Scientist: The target is a DUF6841 domain-containing protein from an unclassified Pseudonocardia.

Target sequence: MGSSTASTPVGEIERSVLATYATYLADFQRFDPDATAGHFVAPLCRVSKGDPGTFATDTEIRAWLAATWEGMAARRYGGASTTSRTVTVLDPRTVLLRARGTRHDLSGAPLEDFDVLYLLVRTDDRDPWRIAVVTSVDPAGVT

Starting binder: MEKFKSAQQFAWYLLGESPKGDKEKLLEDLEEFLKSKGKSEEEIEKLKESFKKNSSNIFSFLKSFGKAFQ

Predicted structure:
Amino acid sequence: MGSSTASTPVGEIERSVLATYATYLADFQRFDPDATAGHFVAPLCRVSKGDPGTFATDTEIRAWLAATWEGMAARRYGGASTTSRTVTVLDPRTVLLRARGTRHDLSGAPLEDFDVLYLLVRTDDRDPWRIAVVTSVDPAGVT
Amino acid sequence: MEKFKSAQQFAWYLLGESPKGDKEKLLEDLEEFLKSKGKSEEEIEKLKESFKKNSSNIFSFLKSFGKAFQ
């Protein structure tokens, strides 16, 4: 199942993407802007309700992360449970990851569902995966 | 009384609904949480000093706080 320099097993790619996602979540959940920002490429495209925005630099990504954490905290966010992770391997260096789950407030009550799609890329088969596009989707809008 | 189950939950409280203008209360909350997690007096005082030092940059404090629970 291993490959020459020309190919990589899909299962190995999926495993490495899921490991990257776990590390990204851990960095995010301990509020480390340097480590968390390292999981993104600059420029980063973030899409919300079909409206794309970009963060051209690492400094802009860090500012966006701080604003994101502050906005979540203002809503009494206290944690999340991921219920589904779906990896779609497009090629050895391009992957879609869809993560779904439920966010809870500080009391443990449900706050909202989340459904986020990530486009992950890498420049070499040995390089870490990084997020180039992140978009949240609204499943309730498609009933 | 309300208790925080994890360091992550406490960090969200500090960042969000904690009484930002009342540093004395925040230090009390921090000390109470750290004691509940079995941290030594030395660790507690180091983290309280980090909180005071980083009072204008909560993310710098949260980085130190998170390292105490790795």

Colleague: All structures and binding effects here are computed estimates that only experiments could confirm.

Scientist: Suppose the binder carries W12→L, in its first helix. Is it predicted to bind more poorly?

Colleague: Yes, the prediction is poorer. The tryptophan lies against the target's F31, W69, M72, A73, Y77 and G78. With leucine, no reliable complex emerges, which suggests this largely hydrophobic patch needs a broad ring.

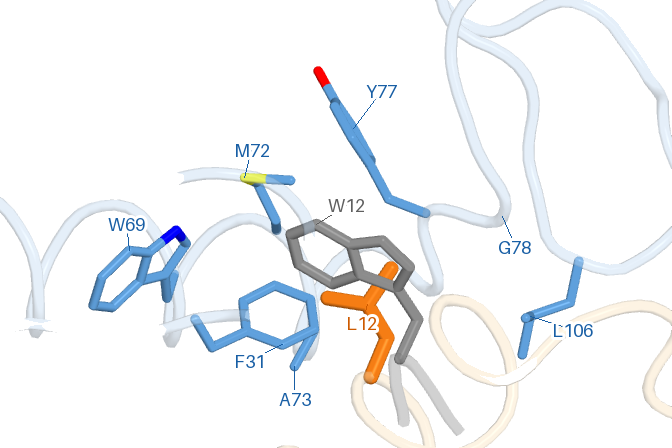
W12→L beside target F31, W69, M72 and Y77, with the old side chain gray, the new one orange and target residues blue. Only one of the repeated predictions is pictured each time, with dashes for its possible hydrogen bonds; some don't hold up in repeat predictions, and the text doesn't count them.

Scientist: Is A11→G, next door, predicted to make the binder bind less well?

Colleague: No, better binding is predicted. Alanine rests on target F31, while glycine only grazes it. Binder W12 gains target F28 and binder F59 gains target P33, though binder Q8 loses a hydrogen bond and L15 loses some packing. Removing the methyl may let the helix settle differently. This variant becomes the parent.

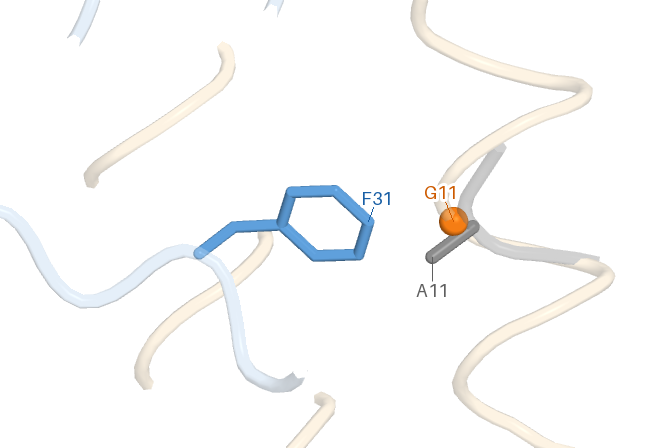
A11→G beside target F31.

Scientist: If the parent acquires K63→L, in the fourth helix, which way does predicted binding move?

Colleague: Downward, in the prediction. Leucine still touches target D32 but loses lysine's salt bridge to target D34, and binder F59 slips off target F31 and P33. A greasy side chain probably suits this acidic spot poorly.

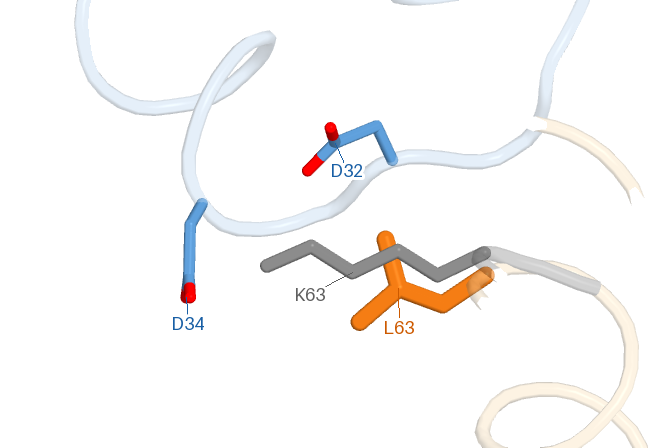
K63→L beside target D32 and D34.

Scientist: Is the G66→E variant modelled as a weaker or stronger partner?

Colleague: Weaker, by the computation. Glycine, in the fourth helix, hardly reaches target R30. Glutamate makes contact but forms no salt bridge, so it may pay for shedding water without recovering the cost.

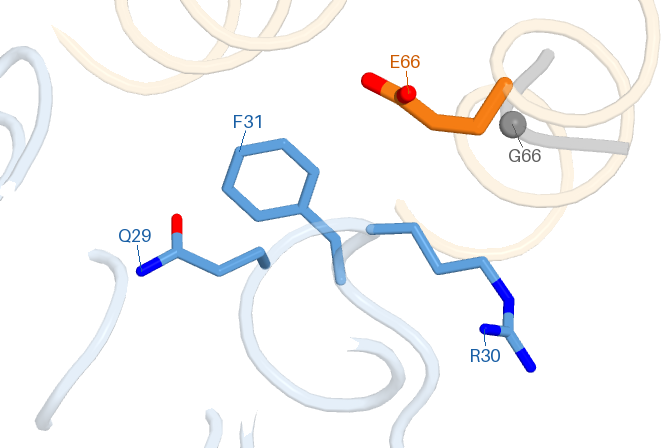
G66→E beside target Q29, R30 and F31.

Scientist: Would you expect W12→F to loosen the binder's hold?

Colleague: No, it is predicted to tighten it. Phenylalanine gives up target F28 and G78 but keeps F31, W69, M72, A73 and Y77. Binder L15 moves from target F31 onto W69, E70 and A73. Given the leucine result, aromatic character seems to matter, and the smaller ring may seat the helix better. This is the new parent.

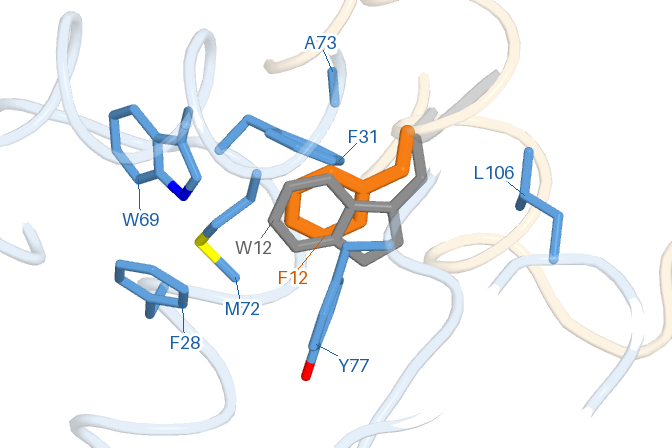
W12→F among target F31, W69, M72, A73 and Y77.

Scientist: How would you rate K63→N?

Colleague: Most likely neutral for predicted binding, so lysine stays. Asparagine remains against target D32 without the parent's salt bridges to target D32 and D34. Considering leucine's result in the earlier parent, polarity may matter more here than charge.

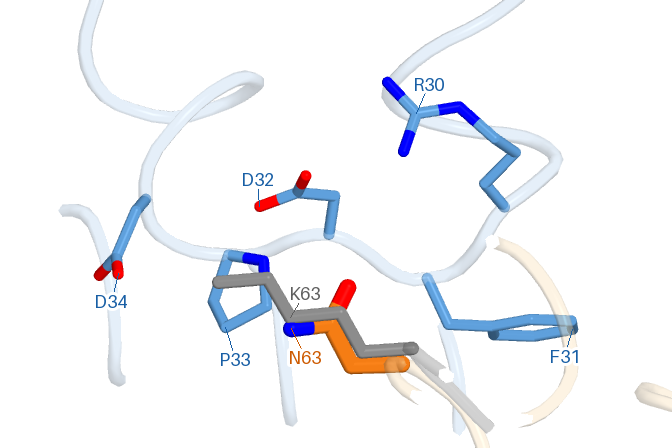
K63→N beside target D32 and D34.

Scientist: Suppose Q9→N is present, in the first helix. Is this expected to be a poorer binder?

Colleague: Yes, far poorer in the model. Glutamine leans on target L106, and in the starting design it also hydrogen-bonds to that residue's backbone. Asparagine yields no dependable placement of the binder. Its amide may be on too short a stalk.

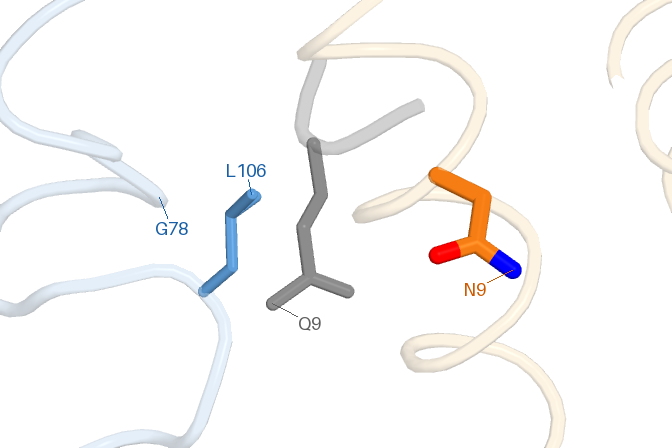
Q9→N laid onto the parent's pose, near target G78 and L106.

Scientist: Is the Q9→L variant expected to bind less well than the parent?

Colleague: Yes, much weaker binding is predicted. Leucine might seem a natural partner for target L106, yet again the binder's position is uncertain. Hydrophobicity apparently cannot replace glutamine's combination of reach and polar tip.

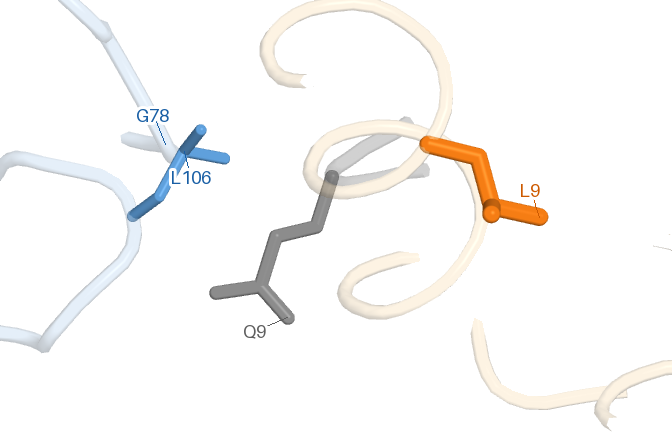
Q9→L laid onto the parent's pose, near target G78 and L106.

Scientist: Where does computed binding go if the parent acquires Q8→Y, one position earlier?

Colleague: Downward, according to the prediction. Glutamine touches target Q29, and tyrosine adds target F31 and Y77. The extra contacts don't explain the decline.

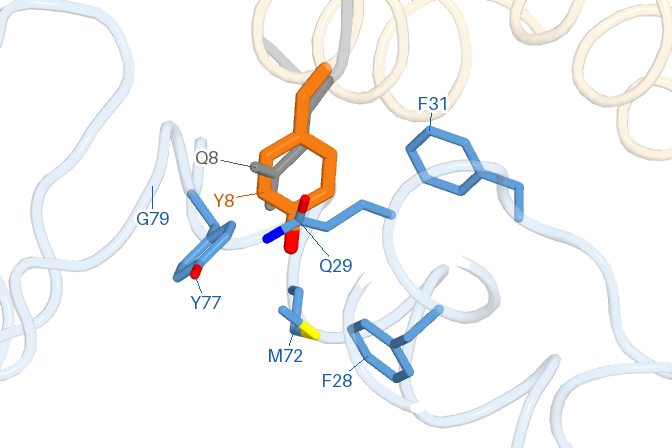
Q8→Y near target Q29, F31 and Y77.

Scientist: Is G16→Q predicted to make a weaker or stronger partner?

Colleague: A much weaker one, the model suggests. This first-helix glycine just skims target A73, and glutamine presses against it. My inference is that the close approach leaves little room for a side chain.

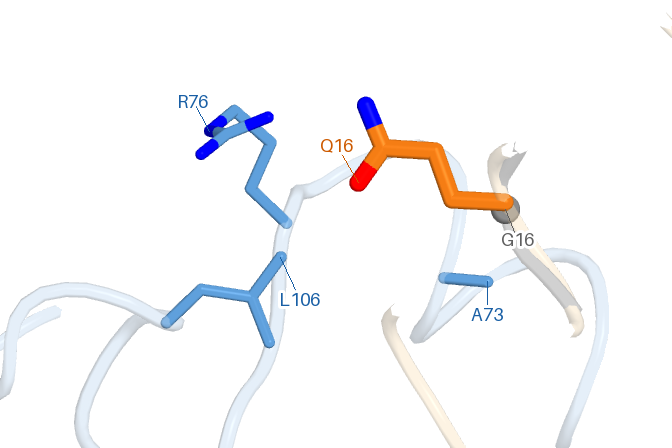
G16→Q near target A73 and R76.

Scientist: Would you expect Q9→R to loosen the hold?

Colleague: Yes, the computed hold loosens greatly. Arginine touches target L106 just as glutamine does, so the contacts don't account for it. Its longer, charged end may fit badly where a neutral amide sits.

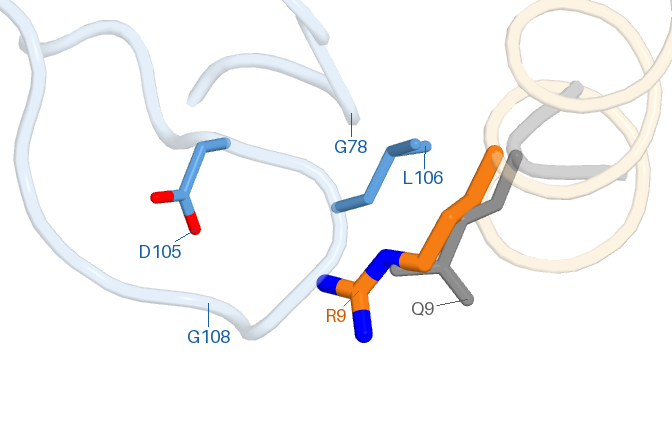
Q9→R near target G78 and L106.

Scientist: How do you rate L62→R, in the fourth helix?

Colleague: Very harmful to predicted binding. Leucine covers target F31, whereas arginine gives no trustworthy bound arrangement. A charge probably disrupts that hydrophobic contact, and nearby target R30 could repel it.

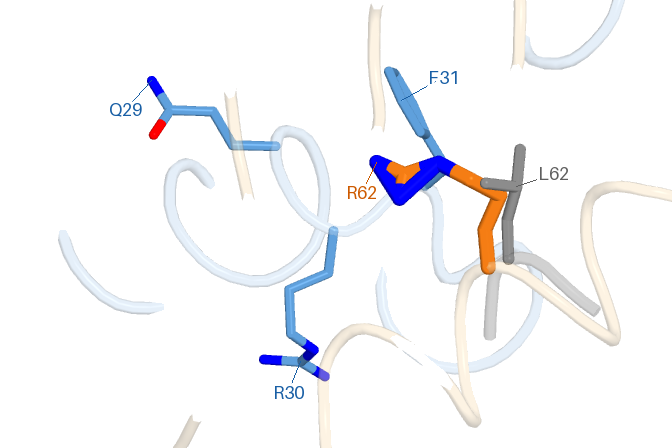
L62→R near target R30 and F31.

Scientist: Suppose it is L62→V instead. Would predicted binding be poorer?

Colleague: Yes, it is modelled as poorer, though less severely. Valine still meets target F31, but binder L15 shifts from target W69 and E70 toward F31, and binder K63 loses its salt bridge to target D32. Leucine's extra length may keep its neighbours in place.

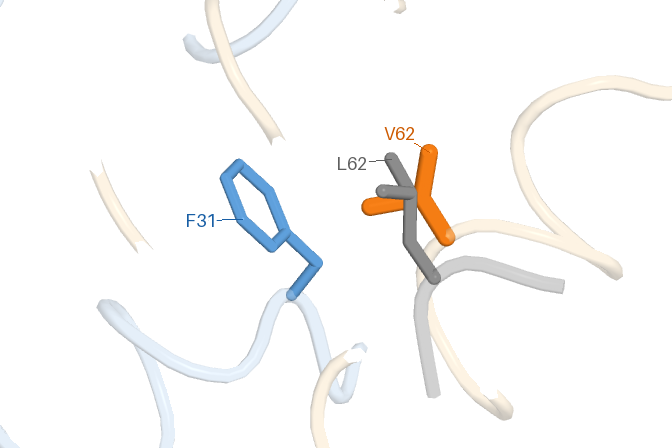
L62→V beside target F31.

Scientist: Is the G66→M variant predicted to bind less well than the parent?

Colleague: No, it is expected to bind better. Where glycine scarcely touches target R30, methionine lies along both R30 and F31. Binder Q9 also gains a hydrogen bond to the backbone of target G78. Unlike glutamate, this flexible, nonpolar chain plausibly suits the ring and arginine's hydrocarbon stem. It carries forward as the parent.

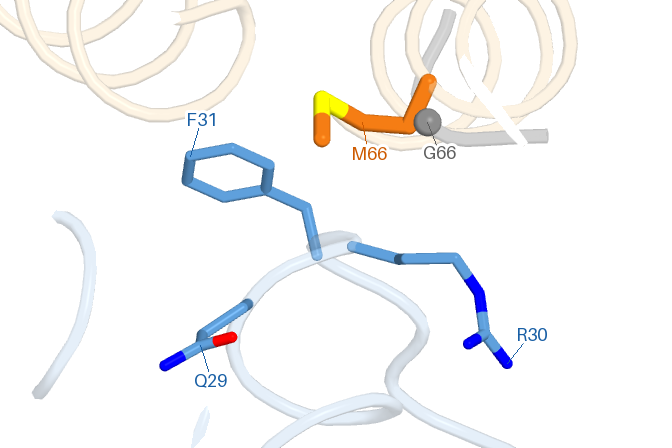
G66→M beside target R30 and F31.

Scientist: If that parent acquires M66→Q, which way does modelled binding move?

Colleague: The estimate moves downward. Glutamine also reaches target R30 and F31, while binder Q9 switches its backbone hydrogen bond from target G78 to L106. Together with glutamate's result, this suggests that position 66 benefits from nonpolar contact more than from length.

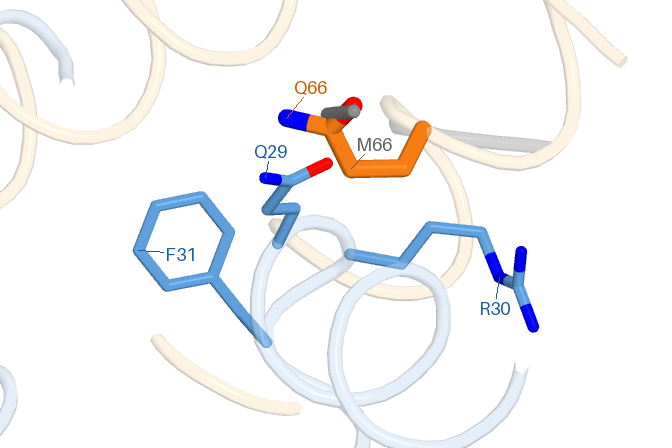
M66→Q beside target R30 and F31.

Scientist: Is the L15→S variant expected to be a weaker or stronger partner?

Colleague: Far weaker, in the prediction. Leucine, in the first helix, nestles against target W69, E70 and A73. Serine only brushes W69 and A73, probably leaving that surface underfilled. Binder Q9's hydrogen bond again moves from target G78 to L106.

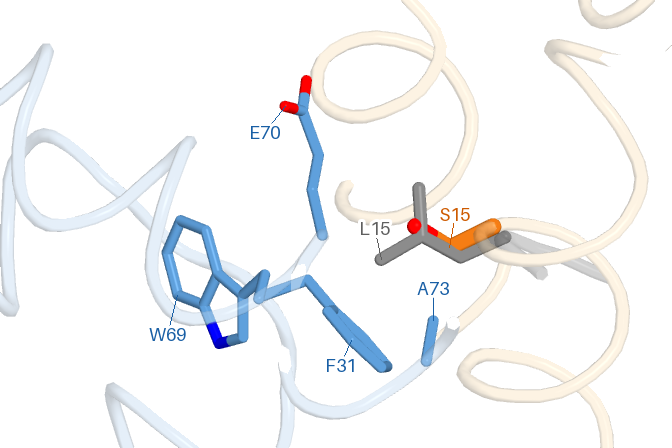
L15→S near target W69, E70 and A73.

Scientist: Would you expect L15→F to loosen the hold?

Colleague: Yes, it is expected to loosen a great deal. Phenylalanine keeps leucine's partners and adds target F31, but binder F12 loses target A73, binder F59 trades target A66 for P33, and binder Q9 makes the same hydrogen-bond switch. The ring may crowd its neighbours, so the site seems to need something leucine-sized.

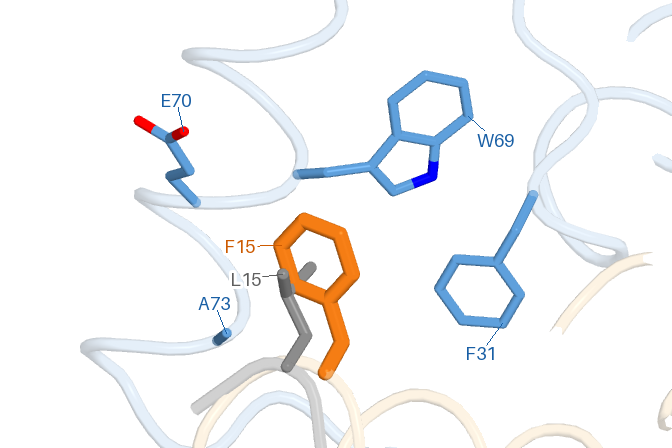
L15→F among target F31, W69, E70 and A73.

Scientist: How would you rate Q9→R now that the parent has M66?

Colleague: Very harmful again, in the prediction. Glutamine touches target G78 and L106 and hydrogen-bonds to G78's backbone. Arginine keeps only the G78 contact, without the bond, and the binder changes position. Glutamine's length and neutral amide seem hard to replace in either parent.

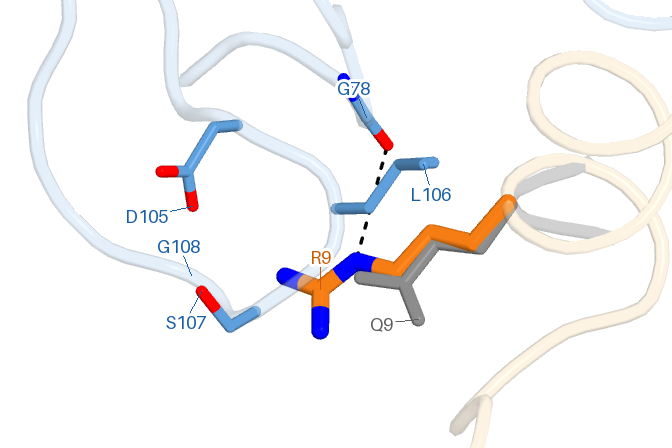
Q9→R near target G78 and L106.

Scientist: Which design comes out best overall?

Colleague: The one with A11→G + W12→F + G66→M. It is predicted to bind far better than the start, with a confidently modelled interface.

Final binder: MEKFKSAQQFGFYLLGESPKGDKEKLLEDLEEFLKSKGKSEEEIEKLKESFKKNSSNIFSFLKSFMKAFQ

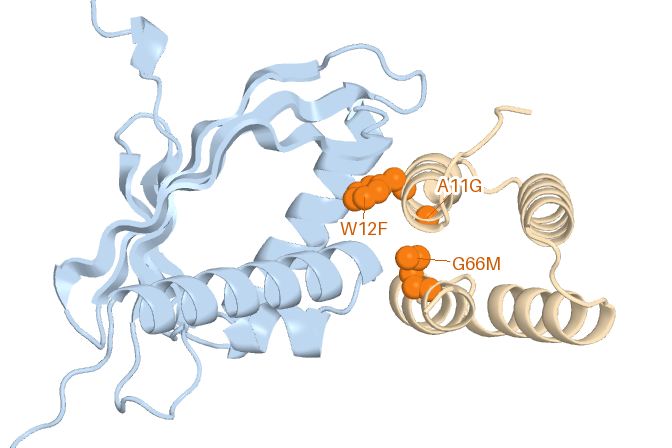
The whole final complex, with the target pale blue, the binder pale orange and side chains that differ from the start as orange spheres.

Scientist: What does this target want from a binder?

Colleague: The predictions favor well-fitted hydrophobic coverage around target F31, W69 and A73. On the binder, that means an aromatic ring at 12, preferably phenylalanine, leucines at 15 and 62, and methionine at 66 against target R30 and F31. Binder F59 and Y13 also touch the target, but no mutation tests them.

At the edges, they favor binder Q9 beside target G78 and L106, and a polar residue at 63, lysine or asparagine, beside target D32. Glycine is preferred to alanine at binder position 11 and to glutamine at 16.

They argue against replacing binder Q9, shrinking or enlarging L15, shortening or charging L62, and putting tyrosine at 8 or a polar side chain at 66. Added contacts alone do not assure better predicted binding.